# Fitting a minibinder to SixA

How can a small protein cover a patch of oily side chains while also satisfying the backbone groups and charges around it? That is the problem at this site on SixA, a bacterial phosphohistidine phosphatase. All structures and binding changes here are computed by a predictive model rather than measured.

Target sequence: MLLYLFRHGVAIDPADPECPPDAERPLTREGIEKTRLAARGLRKLGVKPDLILSSPLVRAIETAEIVARELGWAKEKIHRTAALEPDSDPAELLKELARLKKESVLCAGHAPHLDELIARAVGVRVAFTGLKKAGAACLEFASPASSRGVLLWLLPPKVLRQLEG

Starting binder, 89 residues: RRRRRRISFSARDDDIHFRIEEEDEDGDERRVYQAAFPDYRKYGLPKSVVKEVIRAFLEFAREEGLDGELSDDDRRAAEAFLAEPDDDD

Predicted complex (target, then binder):
């Protein structure tokens, strides 16, 4: 399985006195544009997932919708899972992925959960990555729940945007 | 605080690896960025696209002030890889 991890784009600042409840924080205008450009970078890399999963939080869903559009997917084919929520156990997502039997999956999620997932996947006890908003990573597994993954790439959003779609 | 920075590049046949590692002096915060293509043709990537990723990474490192940590040997290897003809040449 190829597993693509995409951290949601820039959302409204939680310290903003007008900030809605955390689950409802939307992407900013700049966050939408930078996410769109980063998704075009994924298209240039030939990213073609069999399935798109997202955290149910608004900022992740909006990110997944932008990515889906740039990759040529219909947004109604995005599947939500609580296993991508910020406070989720990374092991639960890996179990879910193993049950899906897909060749490639793209997940829209959150830090630090995505960094903890990468560490667990490669067999490291302490997170060693700092995935940026609208940044992405790719892992390769023989089996997500029962084998160690290999981190193929982890690209900052600036690198993705520079690839031109 | 200044962050410690390490950058490496290697290219051997279809095995391309670029890695940037940055952590503070205490080791409390770490960032890793990499592009590892152990056989980029296996992933359906033309050589031209891999070269674009490497160019974008070099530019990112330069803009972030990280490129000074790239050894002369690794810099020469990156320049040699980028100068190779594309797959369709």
């Amino acid at each position: 399985m190829l597993l693509y991890l995409f951290r949601h784009g820039v959302a409204i600042d939680p310290a903003d006195p007008e900030c809605p409840p955390d689950a409802e924080r939307p992407l900013t205008r700049e966050g939408i544009e930078k996410t769109r450009l980063a998704a075009r970078g994924l298209r240039k890399l030939g990213v073609k997932p069999d399935l798109i999963l997202s955290s149910p939080l608004v900022r992740a869903i909006e990110t997944a919708e932008i990515v889906a559009r740039e990759l040529g997917w219909a947004k109604e084919k995005i599947h939500r899972t609580a296993a991508l929520e910020p406070d989720s156990d990374p092991a639960e997502l890996l179990k879910e992925l193993a049950r899906l039997k897909k060749e490639s999956v793209l997940c829209a999620g959150h830090a630090p959960h995505l960094d903890e997932l990468i560490a667990r996947a490669v067999g490291v006890r302490v997170a060693f990555t700092g995935l940026k908003k609208a940044g992405a990573a790719c892992l390769e597994f023989a089996s997500p729940a029962s084998s160690r993954g290999v981190l193929l790439w982890l690209l900052p959003p600036k690198v993705l945007r520079q690839l031109e779609g | 605080r200044r962050r410690r920075r390490r950058i490496s590049f290697s290219a051997r046949d279809d095995d391309i690896h670029f890695r940037i590692e940055e952590e503070d002096e205490d080791g409390d915060e770490r960032r890793v960025y990499q592009a590892a293509f152990p056989d980029y043709r296996k992933y359906g990537l033309p050589k031209s696209v891999v070269k674009e990723v490497i160019r974008a990474f070099l530019e990112f490192a330069r803009e972030e002030g990280l490129d000074g940590e790239l050894s002369d040997d690794d810099r020469r290897a990156a320049e040699a890889f980028l100068a190779e003809p594309d797959d369709d040449d």

The binder's third strand pairs with the target's strand at Leu152 and Leu154, and its helix lies against the target's Val159 and Leu163. Mutations are always in the binder, and each mutant is compared with the parent sequence, the best design up to that point.

## The helix and the paired strand

Would E52A with E59Y improve, impair or maintain binding? It likely impairs it. In the binder's helix, Ala52 cannot make the salt bridge that Glu52 made with target Lys44. Tyr59 gains contact with target Gln162, apparently without making up the loss.

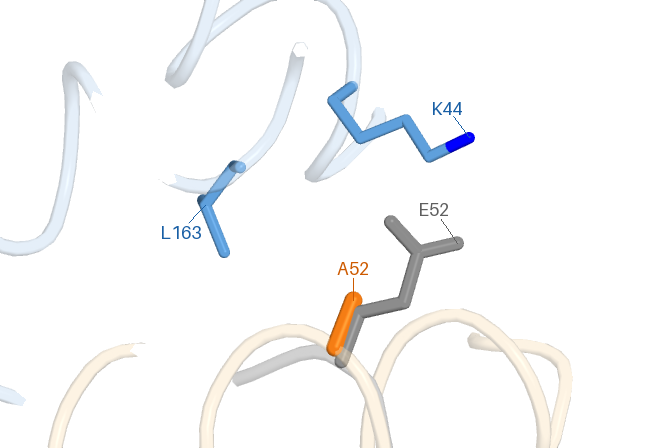
E52A beside target Lys44 and Leu163, with the old side chain gray, the new one orange and target residues blue. These views use one predicted model apiece and draw its polar contacts as dashes; the text counts only contacts that most of the models share.

Do Y33F, A36I and Y43H bring about stronger binding? No, predicted binding weakens. On the strand, Phe33 trades target Leu154 for Lys132, while Ile36 keeps the existing contacts. The likelier cost is in the binder's loop, where His43 abandons tyrosine's packing and its hydrogen bond to target Glu140, and Lys42 loses its salt bridge to that glutamate.

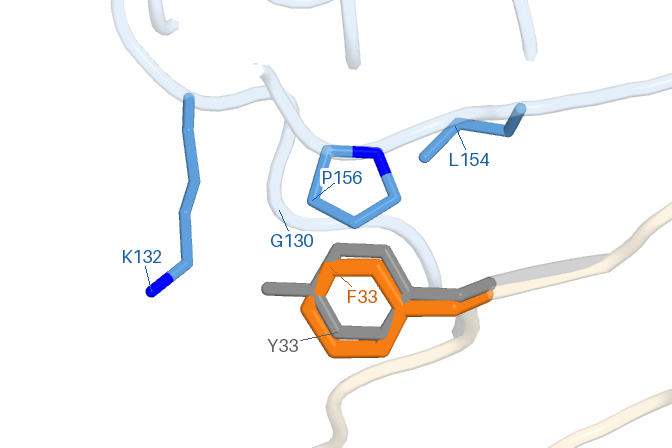
Y33F with target Lys132, Leu154 and Pro156.

Could Y33R with V49I weaken the interaction? Yes, it likely weakens it greatly. Binder Tyr33 lay against target Leu154 and Pro156, and binder Val49 against target Lys44. Arginine might be repelled by the target's nearby Lys132, but the model cannot place this mutant reliably, so that is conjecture.

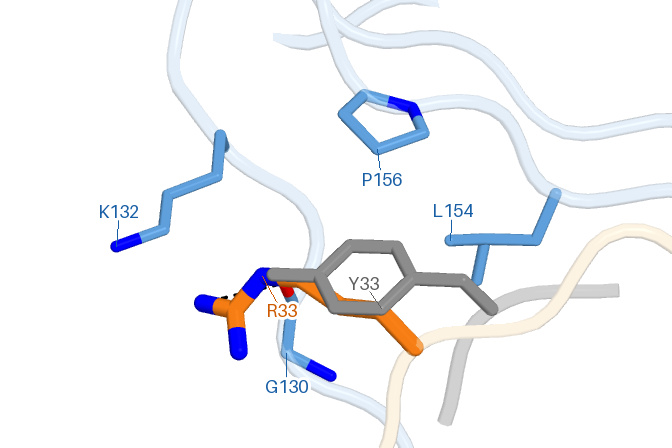
Y33R with target Lys132, Leu154 and Pro156.

How do R31D, A35E and E59R change affinity? They probably lower it sharply. Replacing binder Arg31 removes a like charge near target Lys132, but Glu35 adds a charge where alanine skirted the target's oily Leu152, Trp153 and Leu155. With no trustworthy pose, the contacts cannot settle the cause.

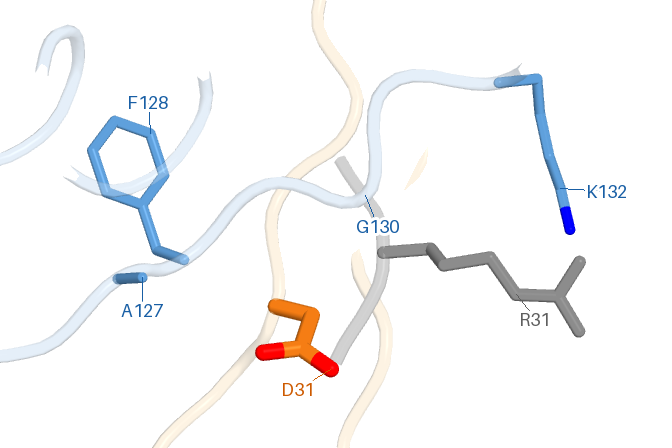
R31D, laid onto the parent's pose, with target Phe128 and Lys132.

Does the R30V, Q34F and V53I mutant bind more tightly than the parent sequence? No, far less tightly, by prediction. Binder Gln34 hydrogen-bonded to the target backbone at Leu151 and Leu154. Phe34 lies instead against target Leu155, Pro156 and Val159, suggesting that the strand has slipped. Binder Val30 also loosens contact with target Phe128, although Ile53 adds contact with target Leu45.

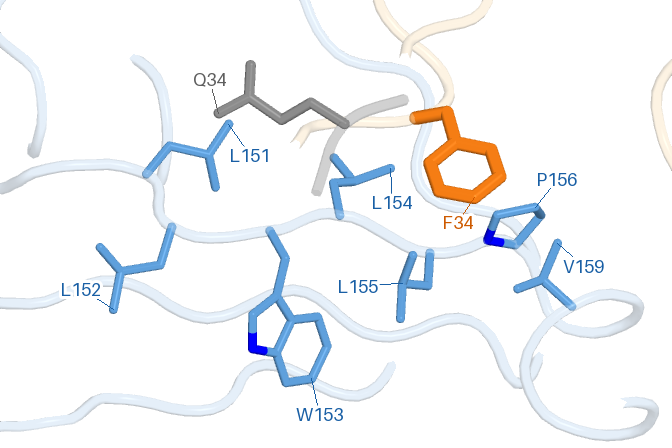
Q34F with target Leu151, Leu154, Leu155, Pro156 and Val159.

Does E52H with F60V retain, exceed or fall short of the parent's binding? It is predicted to fall far short. Binder His52 swaps the salt bridge for a hydrogen bond to the backbone of target Leu163. Binder Phe60 covered target Pro156, Lys158 and Val159, whereas valine reaches only the lysine, probably leaving oily surface exposed.

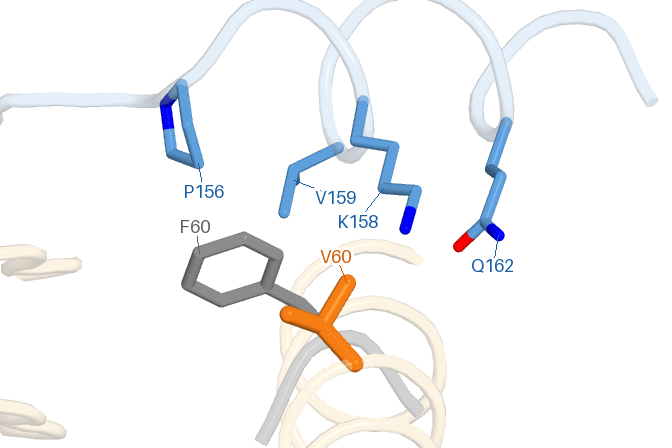
F60V with target Pro156, Lys158 and Val159.

## The charged rim and the strand

Would Y33E, Y43R and E52K improve, impair or maintain binding? They likely improve it. Binder Arg43 forms a salt bridge with target Glu140, taking over from Lys42. Binder Lys52 gives up glutamate's salt bridge, but its long chain rests on target Lys44 and Leu163 and hydrogen-bonds to the latter's backbone. Binder Glu33 keeps contact with target Pro156. No mutation can be credited alone, and all three enter the parent sequence.

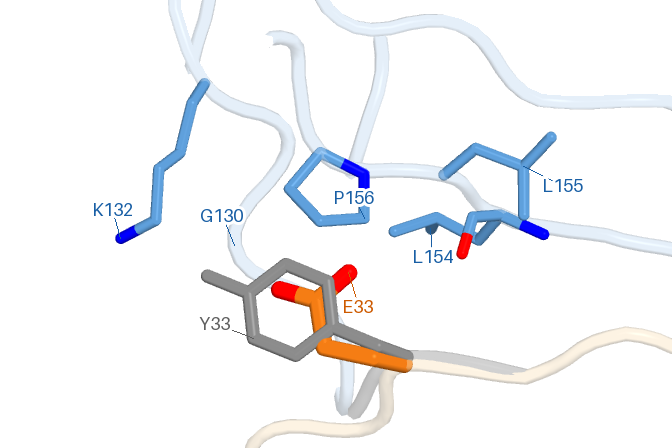
Y33E with target Lys132, Leu154 and Pro156.

Do R31M and A36Y bring about stronger binding? No, predicted binding roughly matches the parent's. Binder Met31 sheds the like charge, nestles among target Phe128, Thr129, Leu151 and Leu154, and pairs with the backbone of Phe128. Binder Tyr36 adds target Val150. However, binder Val32 loses its own hold on Phe128, so gains and losses may cancel, and the parent stays.

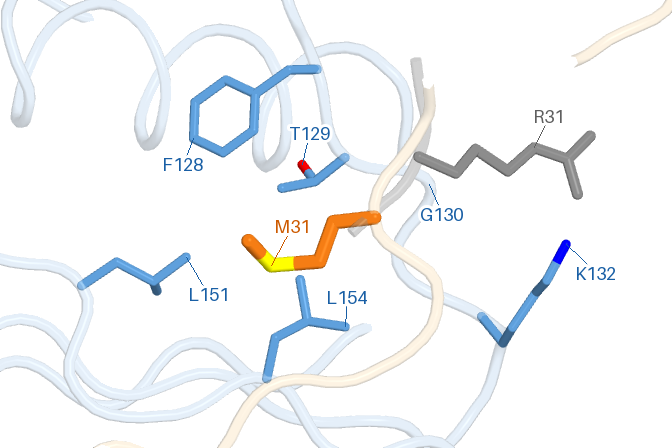
R31M with target Phe128, Thr129, Leu151 and Leu154.

Could R30N, F37H and F60Y weaken the interaction? Yes, it likely weakens a great deal. Binder Asn30 stays peripheral, and Tyr60 keeps phenylalanine's contacts. The more polar His37 loses the packing of binder Phe37 on target Leu45 and Trp153, and binder Gln34 loses hydrogen bonds to the target backbone. These losses seem the likeliest cause.

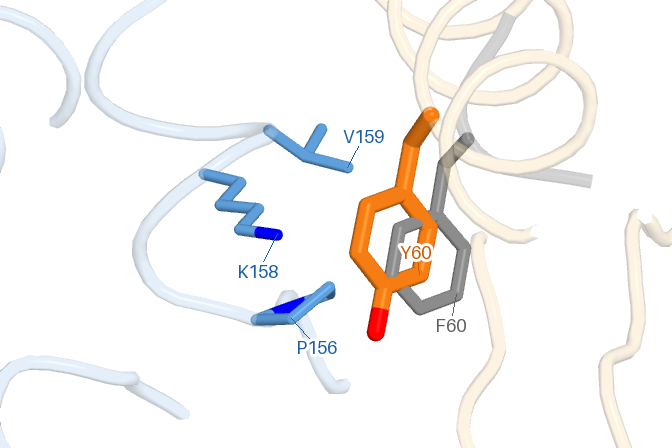
F60Y with target Pro156, Lys158 and Val159.

How do A35Y and F60N change affinity? They probably lower it. Binder Tyr35, unlike alanine, lies firmly on target Leu151 and Leu152 and pairs with the backbone of Leu154, suggesting a shifted strand. Binder Asn60 hydrogen-bonds to target Gln162 but, like valine, uncovers Pro156 and Val159.

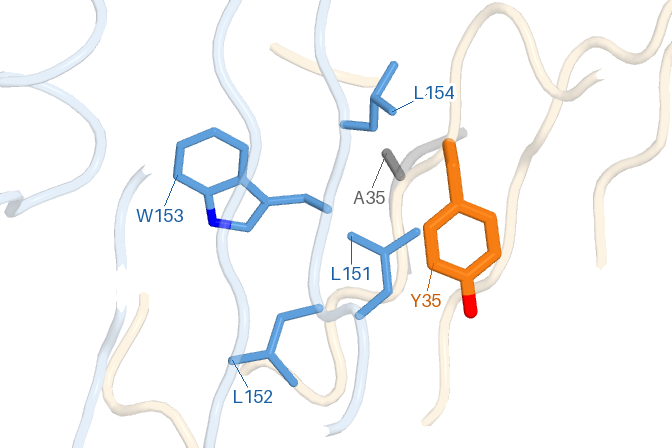
A35Y with target Leu151, Leu152 and Leu154, the old binder laid onto the new pose.

## The oily patch and its borders

Does the A35S, F57K and F60Y mutant bind more tightly? No, it is expected to bind far less tightly. Lys57 puts a charge where binder Phe57 covered target Leu155, Pro156 and Val159, and it loses the proline. Binder Tyr60 reaches target Lys132 but gives up its packing, while Ser35 remains marginal. Burying a charge in this oily patch is a plausible cost.

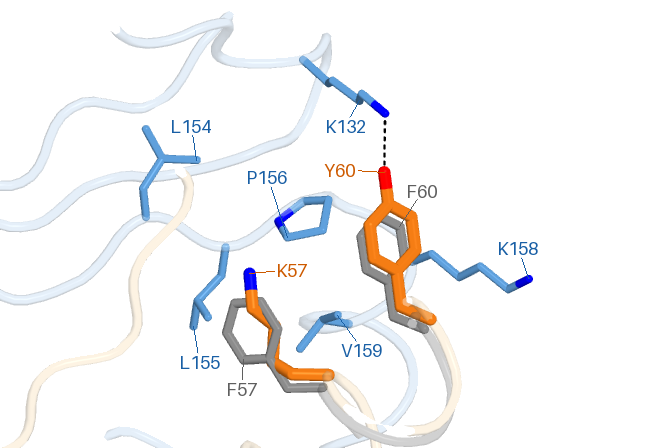
F57K and F60Y with target Lys132, Leu155, Pro156 and Val159.

Do E33F, K52Q and F57I retain, exceed or fall short of the parent's binding? They fall well short in the model. Binder Phe33 touches target Pro156, as glutamate did, but Gln52 only grazes target Lys44 and Leu163. Binder Ile57 keeps just target Val159, which suggests that this position needs reach as well as oiliness.

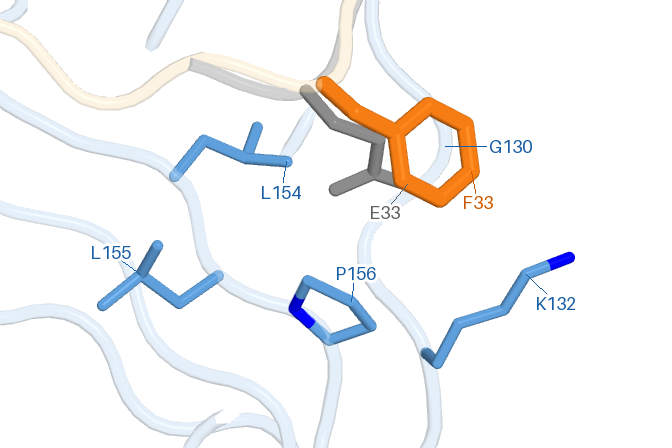
E33F with target Lys132, Leu154 and Pro156.

Would R31S, A35M and R43H improve, impair or maintain binding? They likely impair it severely. Binder Ser31 and Met35 hardly engage the target, and His43 exchanges arginine's salt bridge to target Glu140 for a hydrogen bond and contact with Leu152. Binder Val32 and Gln34 lose their holds on target Phe128 and Leu151, so the strand appears to loosen.

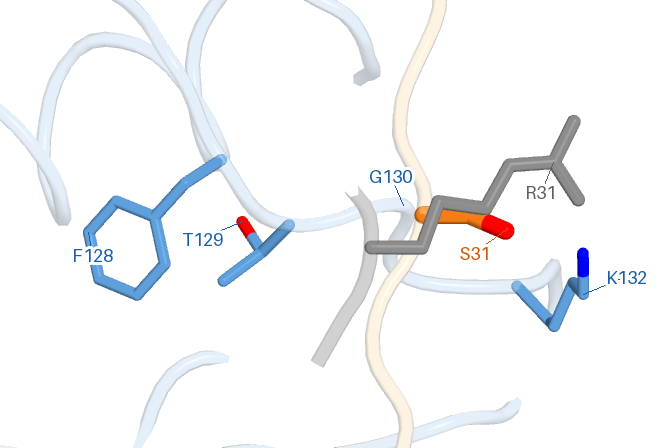
R31S with target Phe128, Thr129 and Lys132.

Do A36D and F60Y bring about stronger binding? Yes, stronger binding is predicted. Binder Asp36 keeps alanine's pairing and packing with target Leu152. Binder Tyr60 preserves the ring's packing while its hydroxyl hydrogen-bonds to target Lys132. Binder Glu33 and Glu64 gain salt bridges to target Lys132 and Lys158, respectively. Tyrosine's earlier showings suggest that its value depends on its neighbours. Both mutations join the parent sequence.

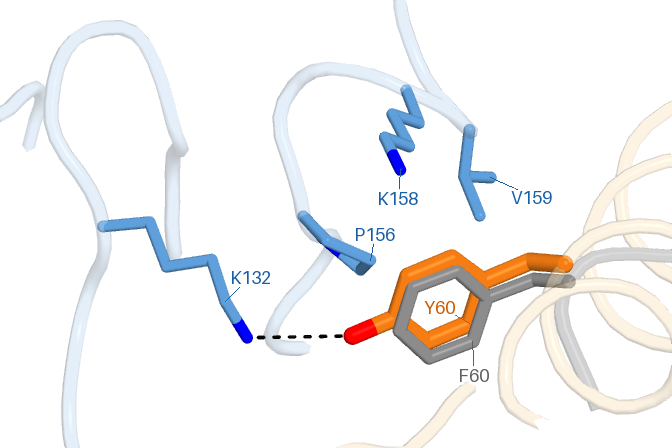
F60Y with target Lys132, Pro156, Lys158 and Val159.

Could R5Y with F57M weaken the interaction? That is unlikely, as predicted binding stays similar. Binder position 5, in the first strand, makes no lasting target contact either way. Binder Met57 loses target Pro156 but keeps Leu155 and Val159, so a long, uncharged chain seems able to stand in for the ring. The parent stays.

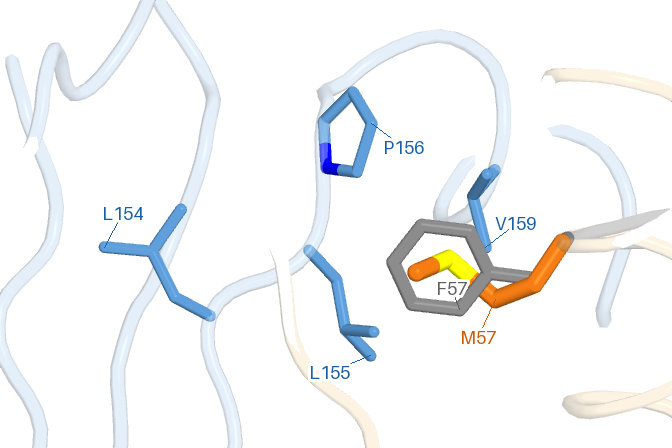
F57M with target Leu155, Pro156 and Val159.

How do D36A, R43Y and K52E change affinity? They probably lower it sharply. Binder Ala36 keeps the same contacts, Tyr43 replaces the salt bridge to target Glu140 with a hydrogen bond and packing, and Glu52 regains its bridge to target Lys44 but leaves Leu163. Binder Phe37 also loses target Leu45. These restored starting residues suggest that Glu33 and Tyr60 alone do not account for the gains.

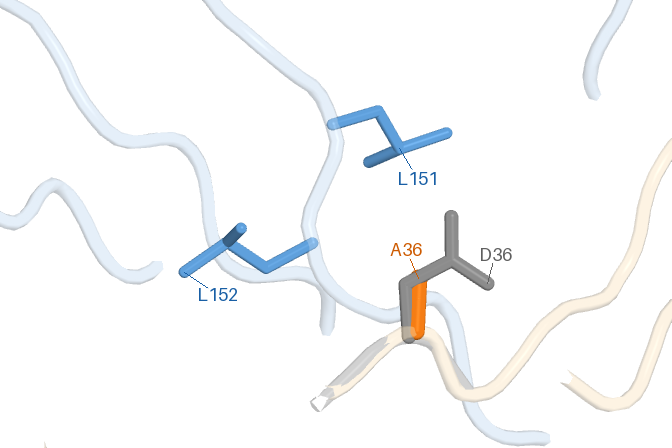
D36A with target Leu151 and Leu152.

## The whole interface

The best design carries Y33E, A36D, Y43R, E52K and F60Y. It has a confidently modelled interface and is predicted to bind far better than the start.

Final sequence: RRRRRRISFSARDDDIHFRIEEEDEDGDERRVEQADFPDYRKRGLPKSVVKKVIRAFLEYAREEGLDGELSDDDRRAAEAFLAEPDDDD

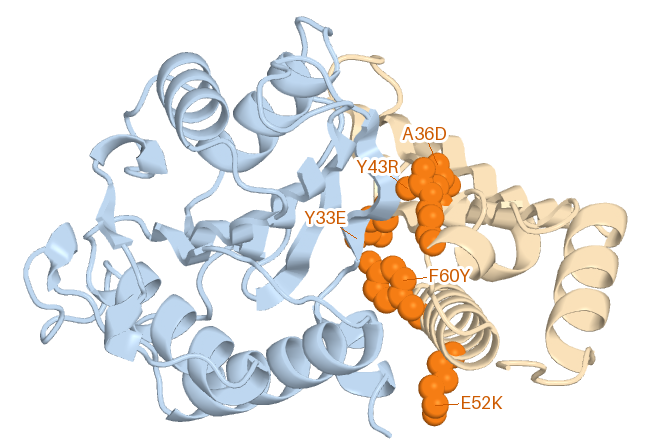
The final complex, target pale blue and binder pale orange, with side chains that differ from the start as orange spheres.

What does SixA want from a binder? The predictions favor a strand held in register, with binder Val32, Gln34 and Asp36 pairing with target Phe128, Leu154 and Leu152, respectively, and Gln34 adding side-chain hydrogen bonds. They favor phenylalanine at binder position 37 against target Leu45 and Trp153, phenylalanine or methionine at 57, and an aromatic ring at 60 over target Pro156 and Val159.

At the rim, they favor binder Arg43 facing target Glu140, Glu33 and Tyr60 meeting target Lys132, Glu64 facing target Lys158, and a long Lys52 lying on target Leu163. Although the mutations were never tried singly, the predictions warn against replacing binder Ala35 or Gln34, using histidine at 37 or 43, placing a charged or short branched side chain at 57, and shrinking position 60.